The target is FlgN, a flagellar export chaperone, here from Desulforamulus aquiferis. The site is a long helical surface where hydrophobic patches lie among charged side chains, and the binder is a 75-residue minibinder with two main helices. All structures and binding outcomes here are computed by a model, and none has been measured.

Target sequence: MDNEMPRLISFYEEKKSTLFLILNNTQKHEEAIKNQDISQLEDLLSERQVLMRKVDEINNLINDLYQGNPSNIKLNNVRIESKKAECKKILGQIILVDEKNNKLFKGEYLALKQKITDIKANNNLRNAYYPSKQSSFGYFVDLKK

Starting binder: DEDDDDDNKDDKEISLIFRLWTKSAYNLIQLIKRLIAELKGEGKEEKKEELKELERKLKEVEKERDKIIEEFLSQ

Structure prediction before any mutation:
Amino acid sequence: MDNEMPRLISFYEEKKSTLFLILNNTQKHEEAIKNQDISQLEDLLSERQVLMRKVDEINNLINDLYQGNPSNIKLNNVRIESKKAECKKILGQIILVDEKNNKLFKGEYLALKQKITDIKANNNLRNAYYPSKQSSFGYFVDLKK
Amino acid sequence: DEDDDDDNKDDKEISLIFRLWTKSAYNLIQLIKRLIAELKGEGKEEKKEELKELERKLKEVEKERDKIIEEFLSQ
């Protein structure tokens, strides 16, 4: 219990490592979206949420350390500022990748919605093909089988 | 008779993908908010331009999410 600086550095290293795991997770979204792998996407999003909560917990530990030692941890040295900058950079990278993922996912959702709309419209045209007016041939072809 | 089952499966798939997309959009919004909070807590003047760009980006994502939710609920 000699020095709070090693603990602070350790918290930032754990934050950085956790942010890298989030980045790696986020980079896997594109393949899962393109493969329309719903189960994998659900797992990836759930795992990322757990990792984000871990980052929040680490931030709380950092804040507690500063509040617990206000006079002893004026630790705005170059090393801590470098760690903060690295974490911000990784978070920025996660956001850039996730923006691309979001646009891709929106595109897949809209494309699926359009395909289903087109299929329903086509079925309605086929089902509406009855002899108009007075026809005794009132049969139709069921194309769904 | 089986036609209703096919429509029900399509609606379930669309609803599931919609829910996953909205969860993804919400998570993106939370990521941007976290970066904004870190910039406000540390850099004041030298990060002002990055902060403005992130706040603009946040509003664009929120507007897009709200638009898609509105379209989904209107069907």
């Amino acid at each position: 219990m000699d020095n709070e600086m090693p603990r602070l550095i350790s918290f930032y290293e754990e934050k950085k490592s956790t942010l890298f795991l989030i980045l790696n997770n986020t980079q896997k979204h594109e393949e899962a979206i393109k493969n329309q792998d719903i189960s994998q996407l659900e797992d990836l999003l759930s795992e990322r949420q757990v990792l984000m909560r871990k980052v929040d917990e680490i931030n709380n530990l950092i804040n507690d350390l500063y509040q617990g030692n206000p006079s002893n941890i004026k630790l705005n040295n170059v090393r801590i500022e470098s760690k903060k900058a690295e974490c911000k950079k990784i978070l920025g990278q996660i956001i850039l990748v996730d923006e691309k993922n979001n646009k891709l996912f929106k595109g897949e959702y809209l494309a699926l919605k359009q395909k289903i709309t087109d299929i329903k419209a086509n079925n309605n045209l086929r089902n509406a093909y009855y002899p108009s007016k007075q026809s005794s041939f009132g049969y139709f072809v069921d194309l769904k089988k | 008779d089986e036609d209703d089952d096919d429509d029900n499966k399509d609606d379930k798939e669309i609803s599931l993908i919609f829910r996953l997309w909205t969860k993804s959009a919400y998570n993106l919004i939370q990521l941007i908010k976290r970066l904004i909070a870190e910039l406000k807590g540390e850099g004041k003047e030298e990060k002002k331009e990055e902060l403005k760009e992130l706040e603009r980006k946040l509003k664009e994502v929120e507007k897009e999410r709200d638009k898609i939710i509105e379209e989904f609920l209107s069907q």

Each mutant is made from, and compared with, the best design so far, called the baseline. Edited residues always belong to the binder, and the residues they touch belong to the target.

The first mutant combines D6N, L28M and E42T. D6 has no regular partner, L28 lies against I95, D98, E99 and N102, and E42 forms a salt bridge with K88. The predicted effect is strongly negative. The model cannot place this binder reliably, so no contacts point to a culprit.

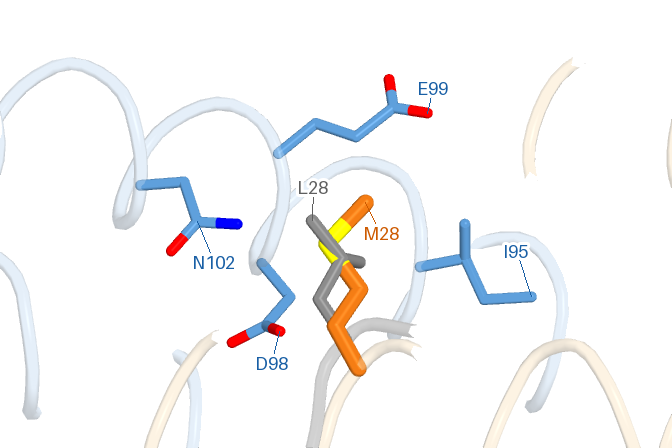
L28M near target I95, D98, E99 and N102, with the old side chain gray, the new one orange and target residues blue. Here and below, any dashes link polar atoms that lie close in one sampled model; the text counts only contacts that most of the models share.

Next come D10S, I14F, E71Y and Q75H. D10 rests on I116, I14 sits among Y109, L112, K113 and I116, and E71 and Q75 graze K113. These edits are expected to hurt. S10 and F14 keep the same partners and Y71 reaches Y109, but binder E13 and I17 lose contacts. The bulkier phenylalanine may nudge the helix.

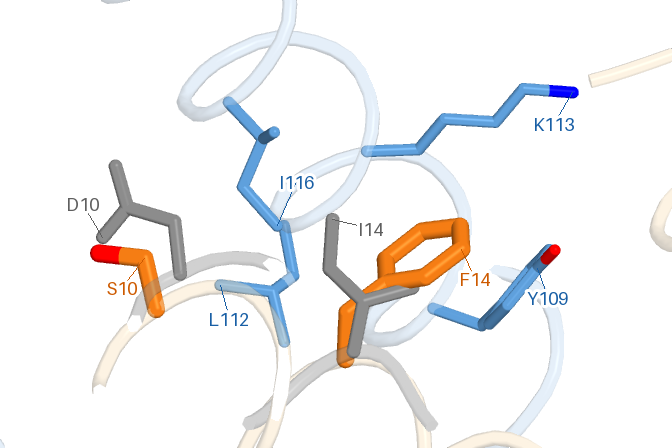
I14F and D10S beside target Y109, L112, K113 and I116.

L31R, E38D and F72Y alter a leucine nestled among M52, I94, I95 and D98, a glutamate paired with K15, and a ring brushing Y109. The mutant is predicted to be highly deleterious, and its placement is uncertain. Burying arginine in a largely hydrophobic patch is a plausible cause, though the shorter D38 might also struggle to reach K15.

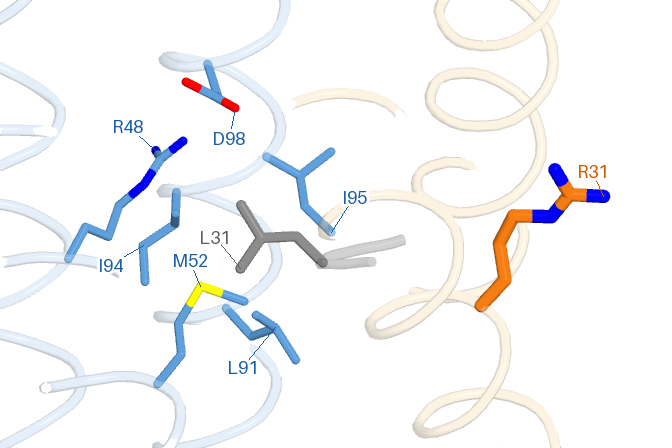
L31R laid onto the earlier pose, among target M52, L91, I94, I95 and D98.

E42R, on its own, reverses the charge that pairs with target K88. It is expected to hurt badly. The binder adopts another pose, leaving R42 without a partner. Repulsion from the lysine probably replaces attraction.

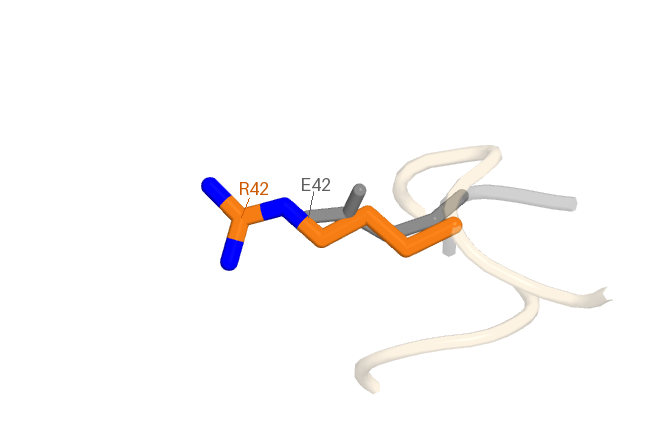
E42R, with the old binder laid onto the new pose and no target residue close enough to draw.

Another mutant carries E13K, R34E, L35V and E64A. E13 touches L112, R34 lies on M52 and pairs with D56, L35 contacts K88, L91 and I95, and E64 pairs with K106. The predicted effect is strongly negative. In a shifted pose, K13 hydrogen-bonds to Q36, V35 retains only L91, and A64 touches nothing. E34 bonds to N59 but sits near the like-charged D56, a likely penalty.

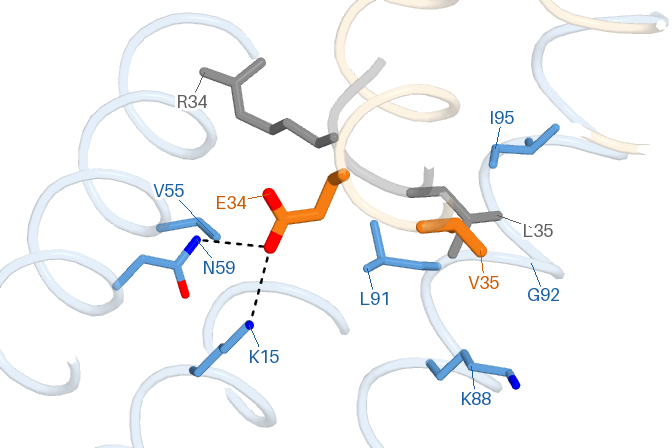
L35V and R34E near target N59, K88, L91 and I95.

R34I replaces that same arginine, the partner of M52 and D56, with a hydrophobic side chain. This is predicted to be neutral. I34 settles against L91, and binder Q30 picks up M52. The salt bridge thus seems replaceable, at least when other packing compensates.

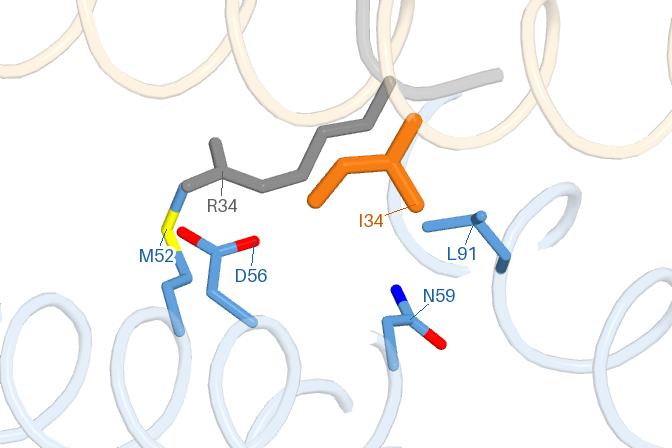
R34I with target M52, D56, N59 and L91.

D11L, F18Y, L28M and L35Y change the salt bridge to K120, a ring against Y109, and both leucines flanking target I95. Together they are expected to hurt. L11 moves to I116, Y18 leaves Y109, M28 gives up E99 and N102, and Y35 loses I95. These scattered losses may add up.

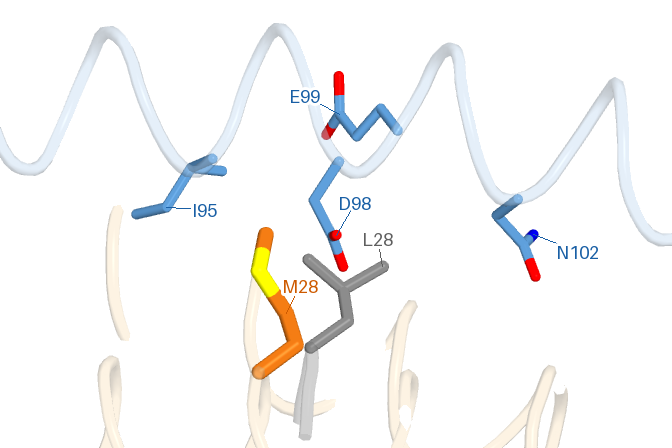
L28M beside target I95, D98, E99 and N102.

D7E, D10V and I14L lie near the start of the first helix, where D7 skims K120, D10 touches I116, and I14 meets Y109, L112, K113 and I116. The mutant is predicted to be beneficial and becomes the baseline. E7 reaches I119 and K120 and hydrogen-bonds to N123, V10 covers K115, I116 and I119, and L14 keeps its partners except I116. Valine probably suits the target's isoleucines better than aspartate does, although no edit is isolated.

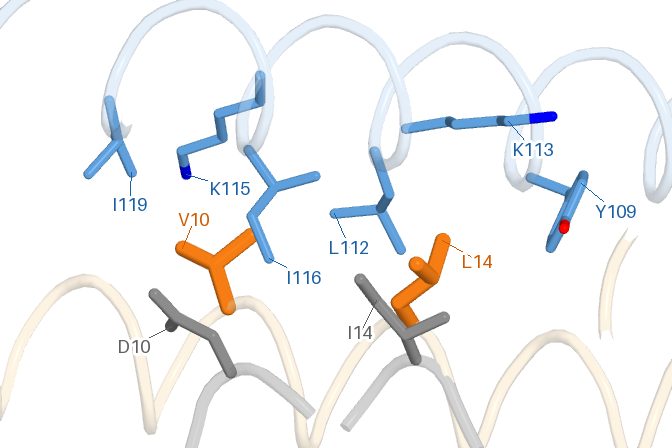
I14L and D10V against target Y109, L112, K113, K115, I116 and I119.

On this baseline, L14E, L16F, L28R and L39A replace leucines. L14 contacts Y109, L112 and K113, L16 meets I38, L28 spans I95 to N102, and L39 grazes K88. The predicted effect is severely negative. The pose shifts, E14, F16 and A39 have no lasting contacts, and R28 only hydrogen-bonds to N102. Putting charges where leucines were packed likely costs much of the hydrophobic fit.

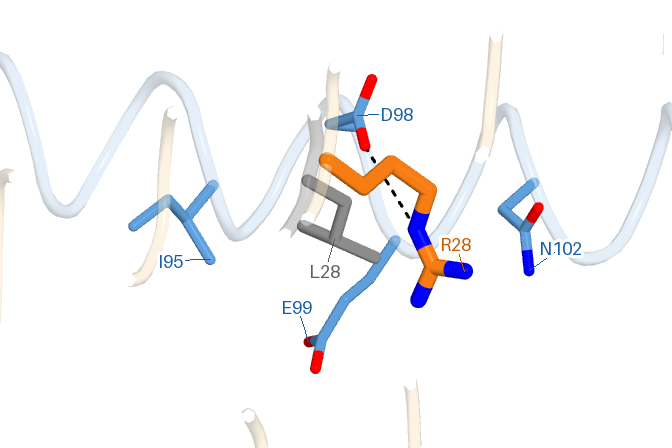
L28R near target I95, D98, E99 and N102.

E7Q, L28Y and K57L follow. E7 holds I119, K120 and N123, L28 occupies its patch beside I95, and K57 pairs with E99. The combination is predicted to be neutral and is set aside. Y28 keeps the leucine's partners, Q7 only brushes K120, and L57 disengages. Position 28 apparently has room for a ring, and new packing by binder L14, L39 and I68 may offset the lost polar bonds.

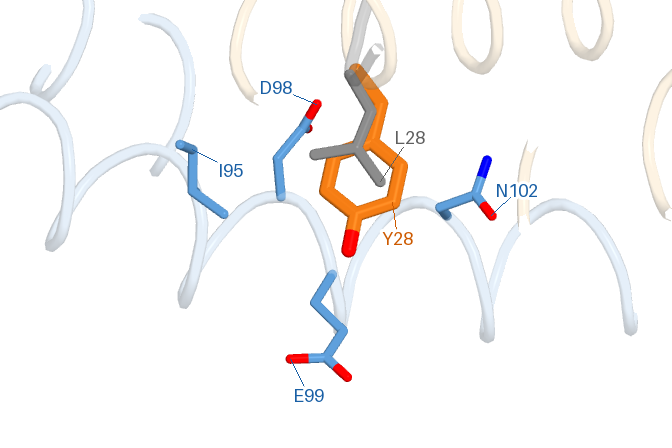
L28Y against target I95, D98, E99 and N102.

D1Y, D3E, N27K and Q75R mostly concern the chain ends. D1 is free, D3 pairs with R126, N27 lightly touches L45, R48 and M52, and Q75 hydrogen-bonds to Y109. The mutant is expected to hurt. It binds in a different predicted pose, with none of the new side chains engaged. Lysine near target R48 could be unfavorable, but the contacts do not settle the cause.

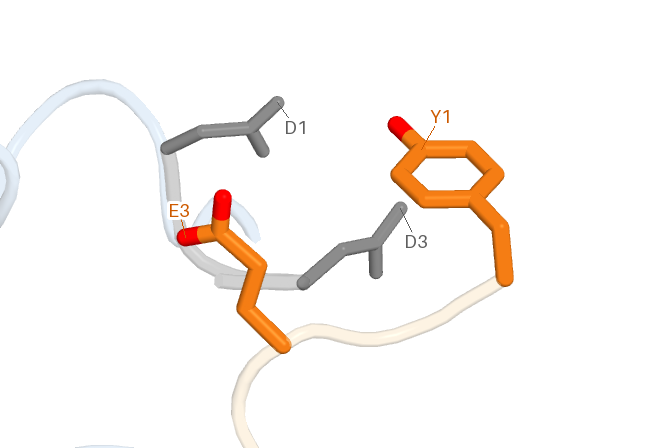
D3E and D1Y, with the old binder laid onto the new pose and no target residue within drawing range.

With K23E, S24A, L28Y and F72I, the residues replaced are K23 on L45, S24 on F105 and bonded to N102, L28 beside I95, and F72 on Y109. The result is predicted to be deleterious. E23 and Y28 keep their partners, A24 touches L45 and F105 without the hydrogen bond, and I72 loses Y109. Since L28Y was tolerated earlier, suspicion leans toward the other edits.

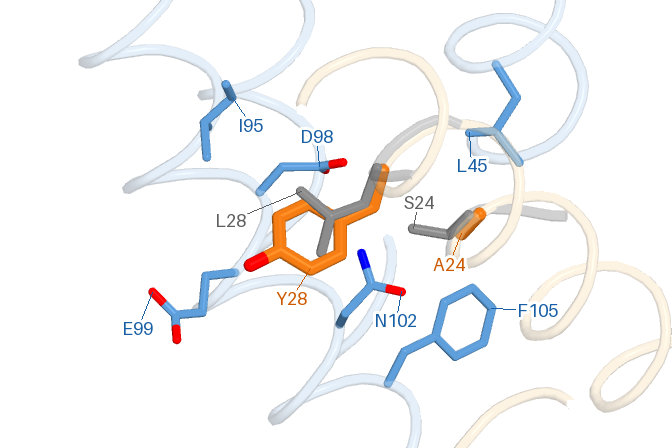
L28Y and S24A with target L45, I95, N102 and F105.

E7M, R34Y, L35W and E42F bring in large, uncharged side chains. The old residues engage I119, K120 and N123 (E7), M52 and D56 (R34), K88, L91 and I95 (L35), and K88 (E42). The predicted effect is strongly negative. The binder relocates, putting W35 against Y109, K113 and I116 and M7 against K84. Crowding and lost charge pairs may together undo the original fit.

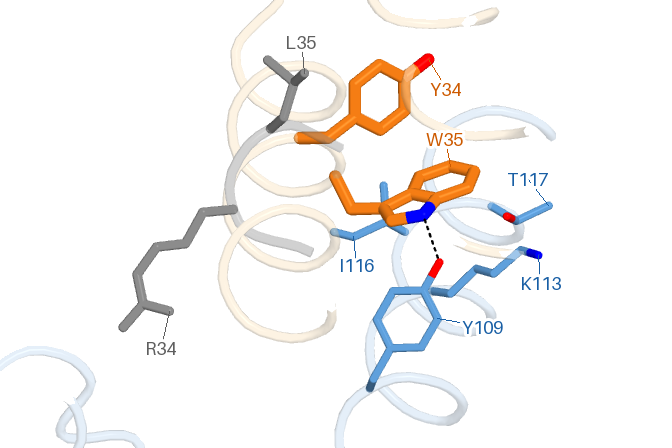
L35W and R34Y, with the old binder laid onto the new pose, near target Y109, K113 and I116.

E7Q, I17V, L28Y and E42Q come next. E7 bonds to N123, I17 lies among I38, Y109 and L112, L28 sits beside I95, and E42 pairs with K88. No net change is predicted. V17 trades I38 for F105, Y28 loses I95, and both glutamines make only faint contact. Binder E50 now pairs with K88, which may explain why neutralizing position 42 is tolerated here while reversing its charge was not.

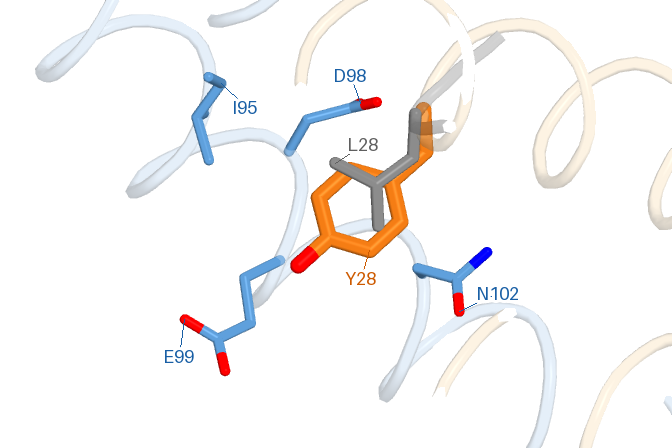
L28Y beside target I95, D98, E99 and N102.

A further mutant has W21F, L28N, R34Y and L35V. W21 lies on F105, K106 and Y109, L28 and L35 flank I95, and R34 meets M52 and D56. It is predicted to be neutral. F21 keeps F105 and K106, N28 only D98, and V35 only L91, while Y34 is unengaged. New hydrogen bonds from binder N27 to R48 and Q49 may make up for the thinner packing.

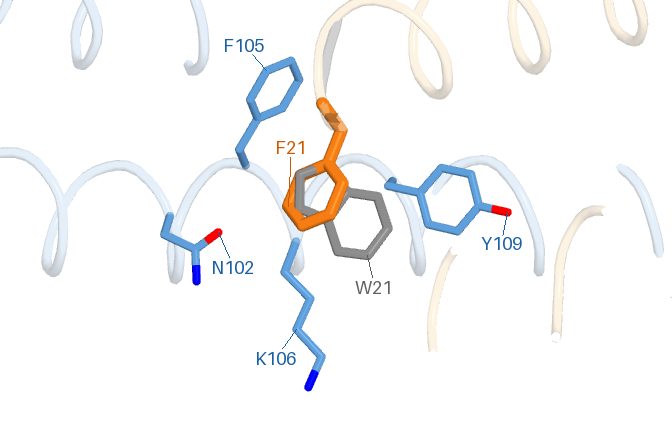
W21F with target N102, F105, K106 and Y109.

N27Q lengthens a side chain that only just reaches L45, R48 and M52. The edit is expected to help and enters the baseline. Q27 hydrogen-bonds to the backbone of L45 and to R48 and Q49, while resting against R48 and M52. The extra methylene probably brings the amide within bonding distance, and with no other edit present, the credit is its own.

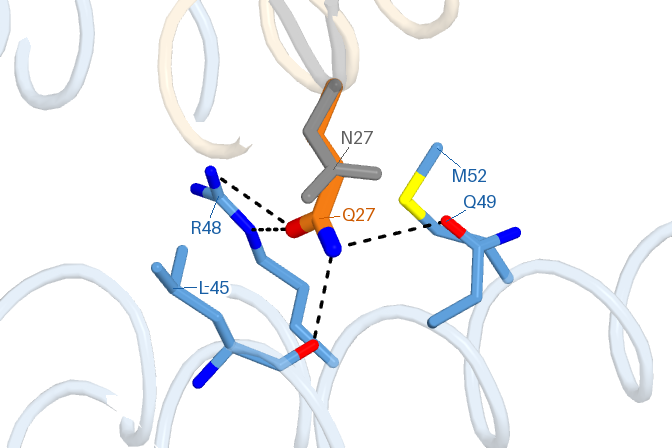
N27Q among target L45, R48, Q49 and M52.

Then come D3F, W21M, K47Y and E64A. In the current baseline D3 is unengaged, W21 bonds to N102 and lies on F105 and K106, K47 sits near the like-charged K88, and E64 grazes N102 and K106. The predicted effect is positive, and all four edits are kept. F3 rests on R126, M21 spans F105, K106 and Y109, Y47 brushes K88, and A64 is free. Binder K44 also pairs with E81. Relieved repulsion and methionine's flexible fit may both contribute, but their shares are unknown.

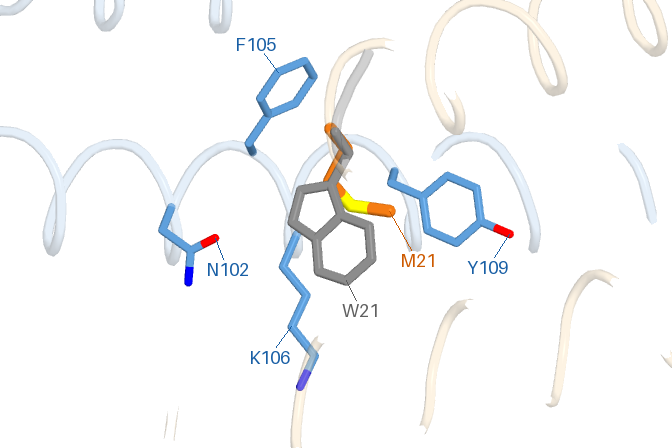
W21M beside target N102, F105, K106 and Y109.

S24G, I32W, F72Y and Q75R replace S24 on L45 and F105, I32 on I95, and two residues that skim Y109 and K113. This mutant is predicted to be deleterious. The pose changes, taking W32 to a patch around I38, F105 and Y109, and Y72 to L91. Tryptophan may be too large for the original spot, and glycine may weaken the helix.

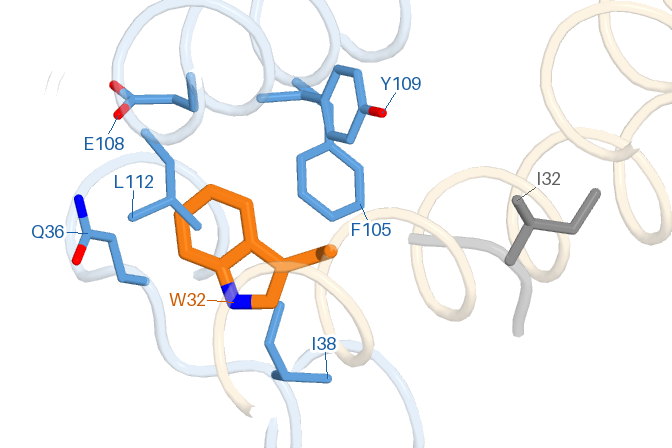
I32W, with the old binder laid onto the new pose, near target I38, F105, Y109 and L112.

I32L swaps the isoleucine on target I95 for its isomer. The predicted effect is negligible, so the baseline stands. L32 keeps the same partner, suggesting that either branching pattern fits.

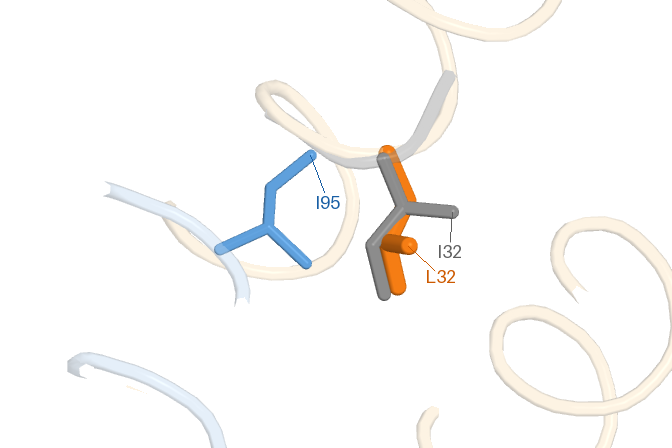
I32L against target I95.

The best design overall carries D3F, D7E, D10V, I14L, W21M, N27Q, K47Y and E64A. It is predicted to bind far better than the starting design, and its interface is modelled with confidence.

Final binder: DEFDDDENKVDKELSLIFRLMTKSAYQLIQLIKRLIAELKGEGKEEYKEELKELERKLKEVEKARDKIIEEFLSQ

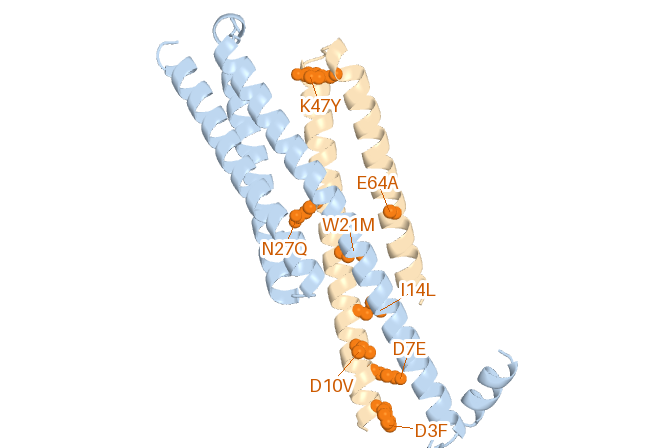
The final complex, with the target pale blue, the binder pale orange and the changed side chains as orange spheres.

The predictions favor a binder whose first helix lays medium-sized hydrophobic side chains along the target. Binder V10, L14 and I17 cover the patch formed by target Y109, L112 and I116. Binder L16, L20 and M21 address target I38, L45 and F105, and binder L31, I32 and L35 cover target M52, L91, I94 and I95. Several of these are supported by their contacts alone or by combined edits.

Among polar positions, the clearest predicted gain is glutamine at binder 27, long enough to bond with target R48 and the L45 backbone. The favored design also places acidic residues at binder 11, 38 and 42, opposite target K120, K15 and K88, and drops the lysine at binder 47. Binder positions 28 and 34 are more forgiving, with tyrosine tolerated at the former and isoleucine at the latter.

The predictions argue most directly against a positive charge at binder 42, facing target K88. With less certainty, since the edits came in groups, they also disfavor charges at binder 14, 28 and 31, an acid at binder 34 beside target D56, and large aromatic rings at binder 14, 32 and 35.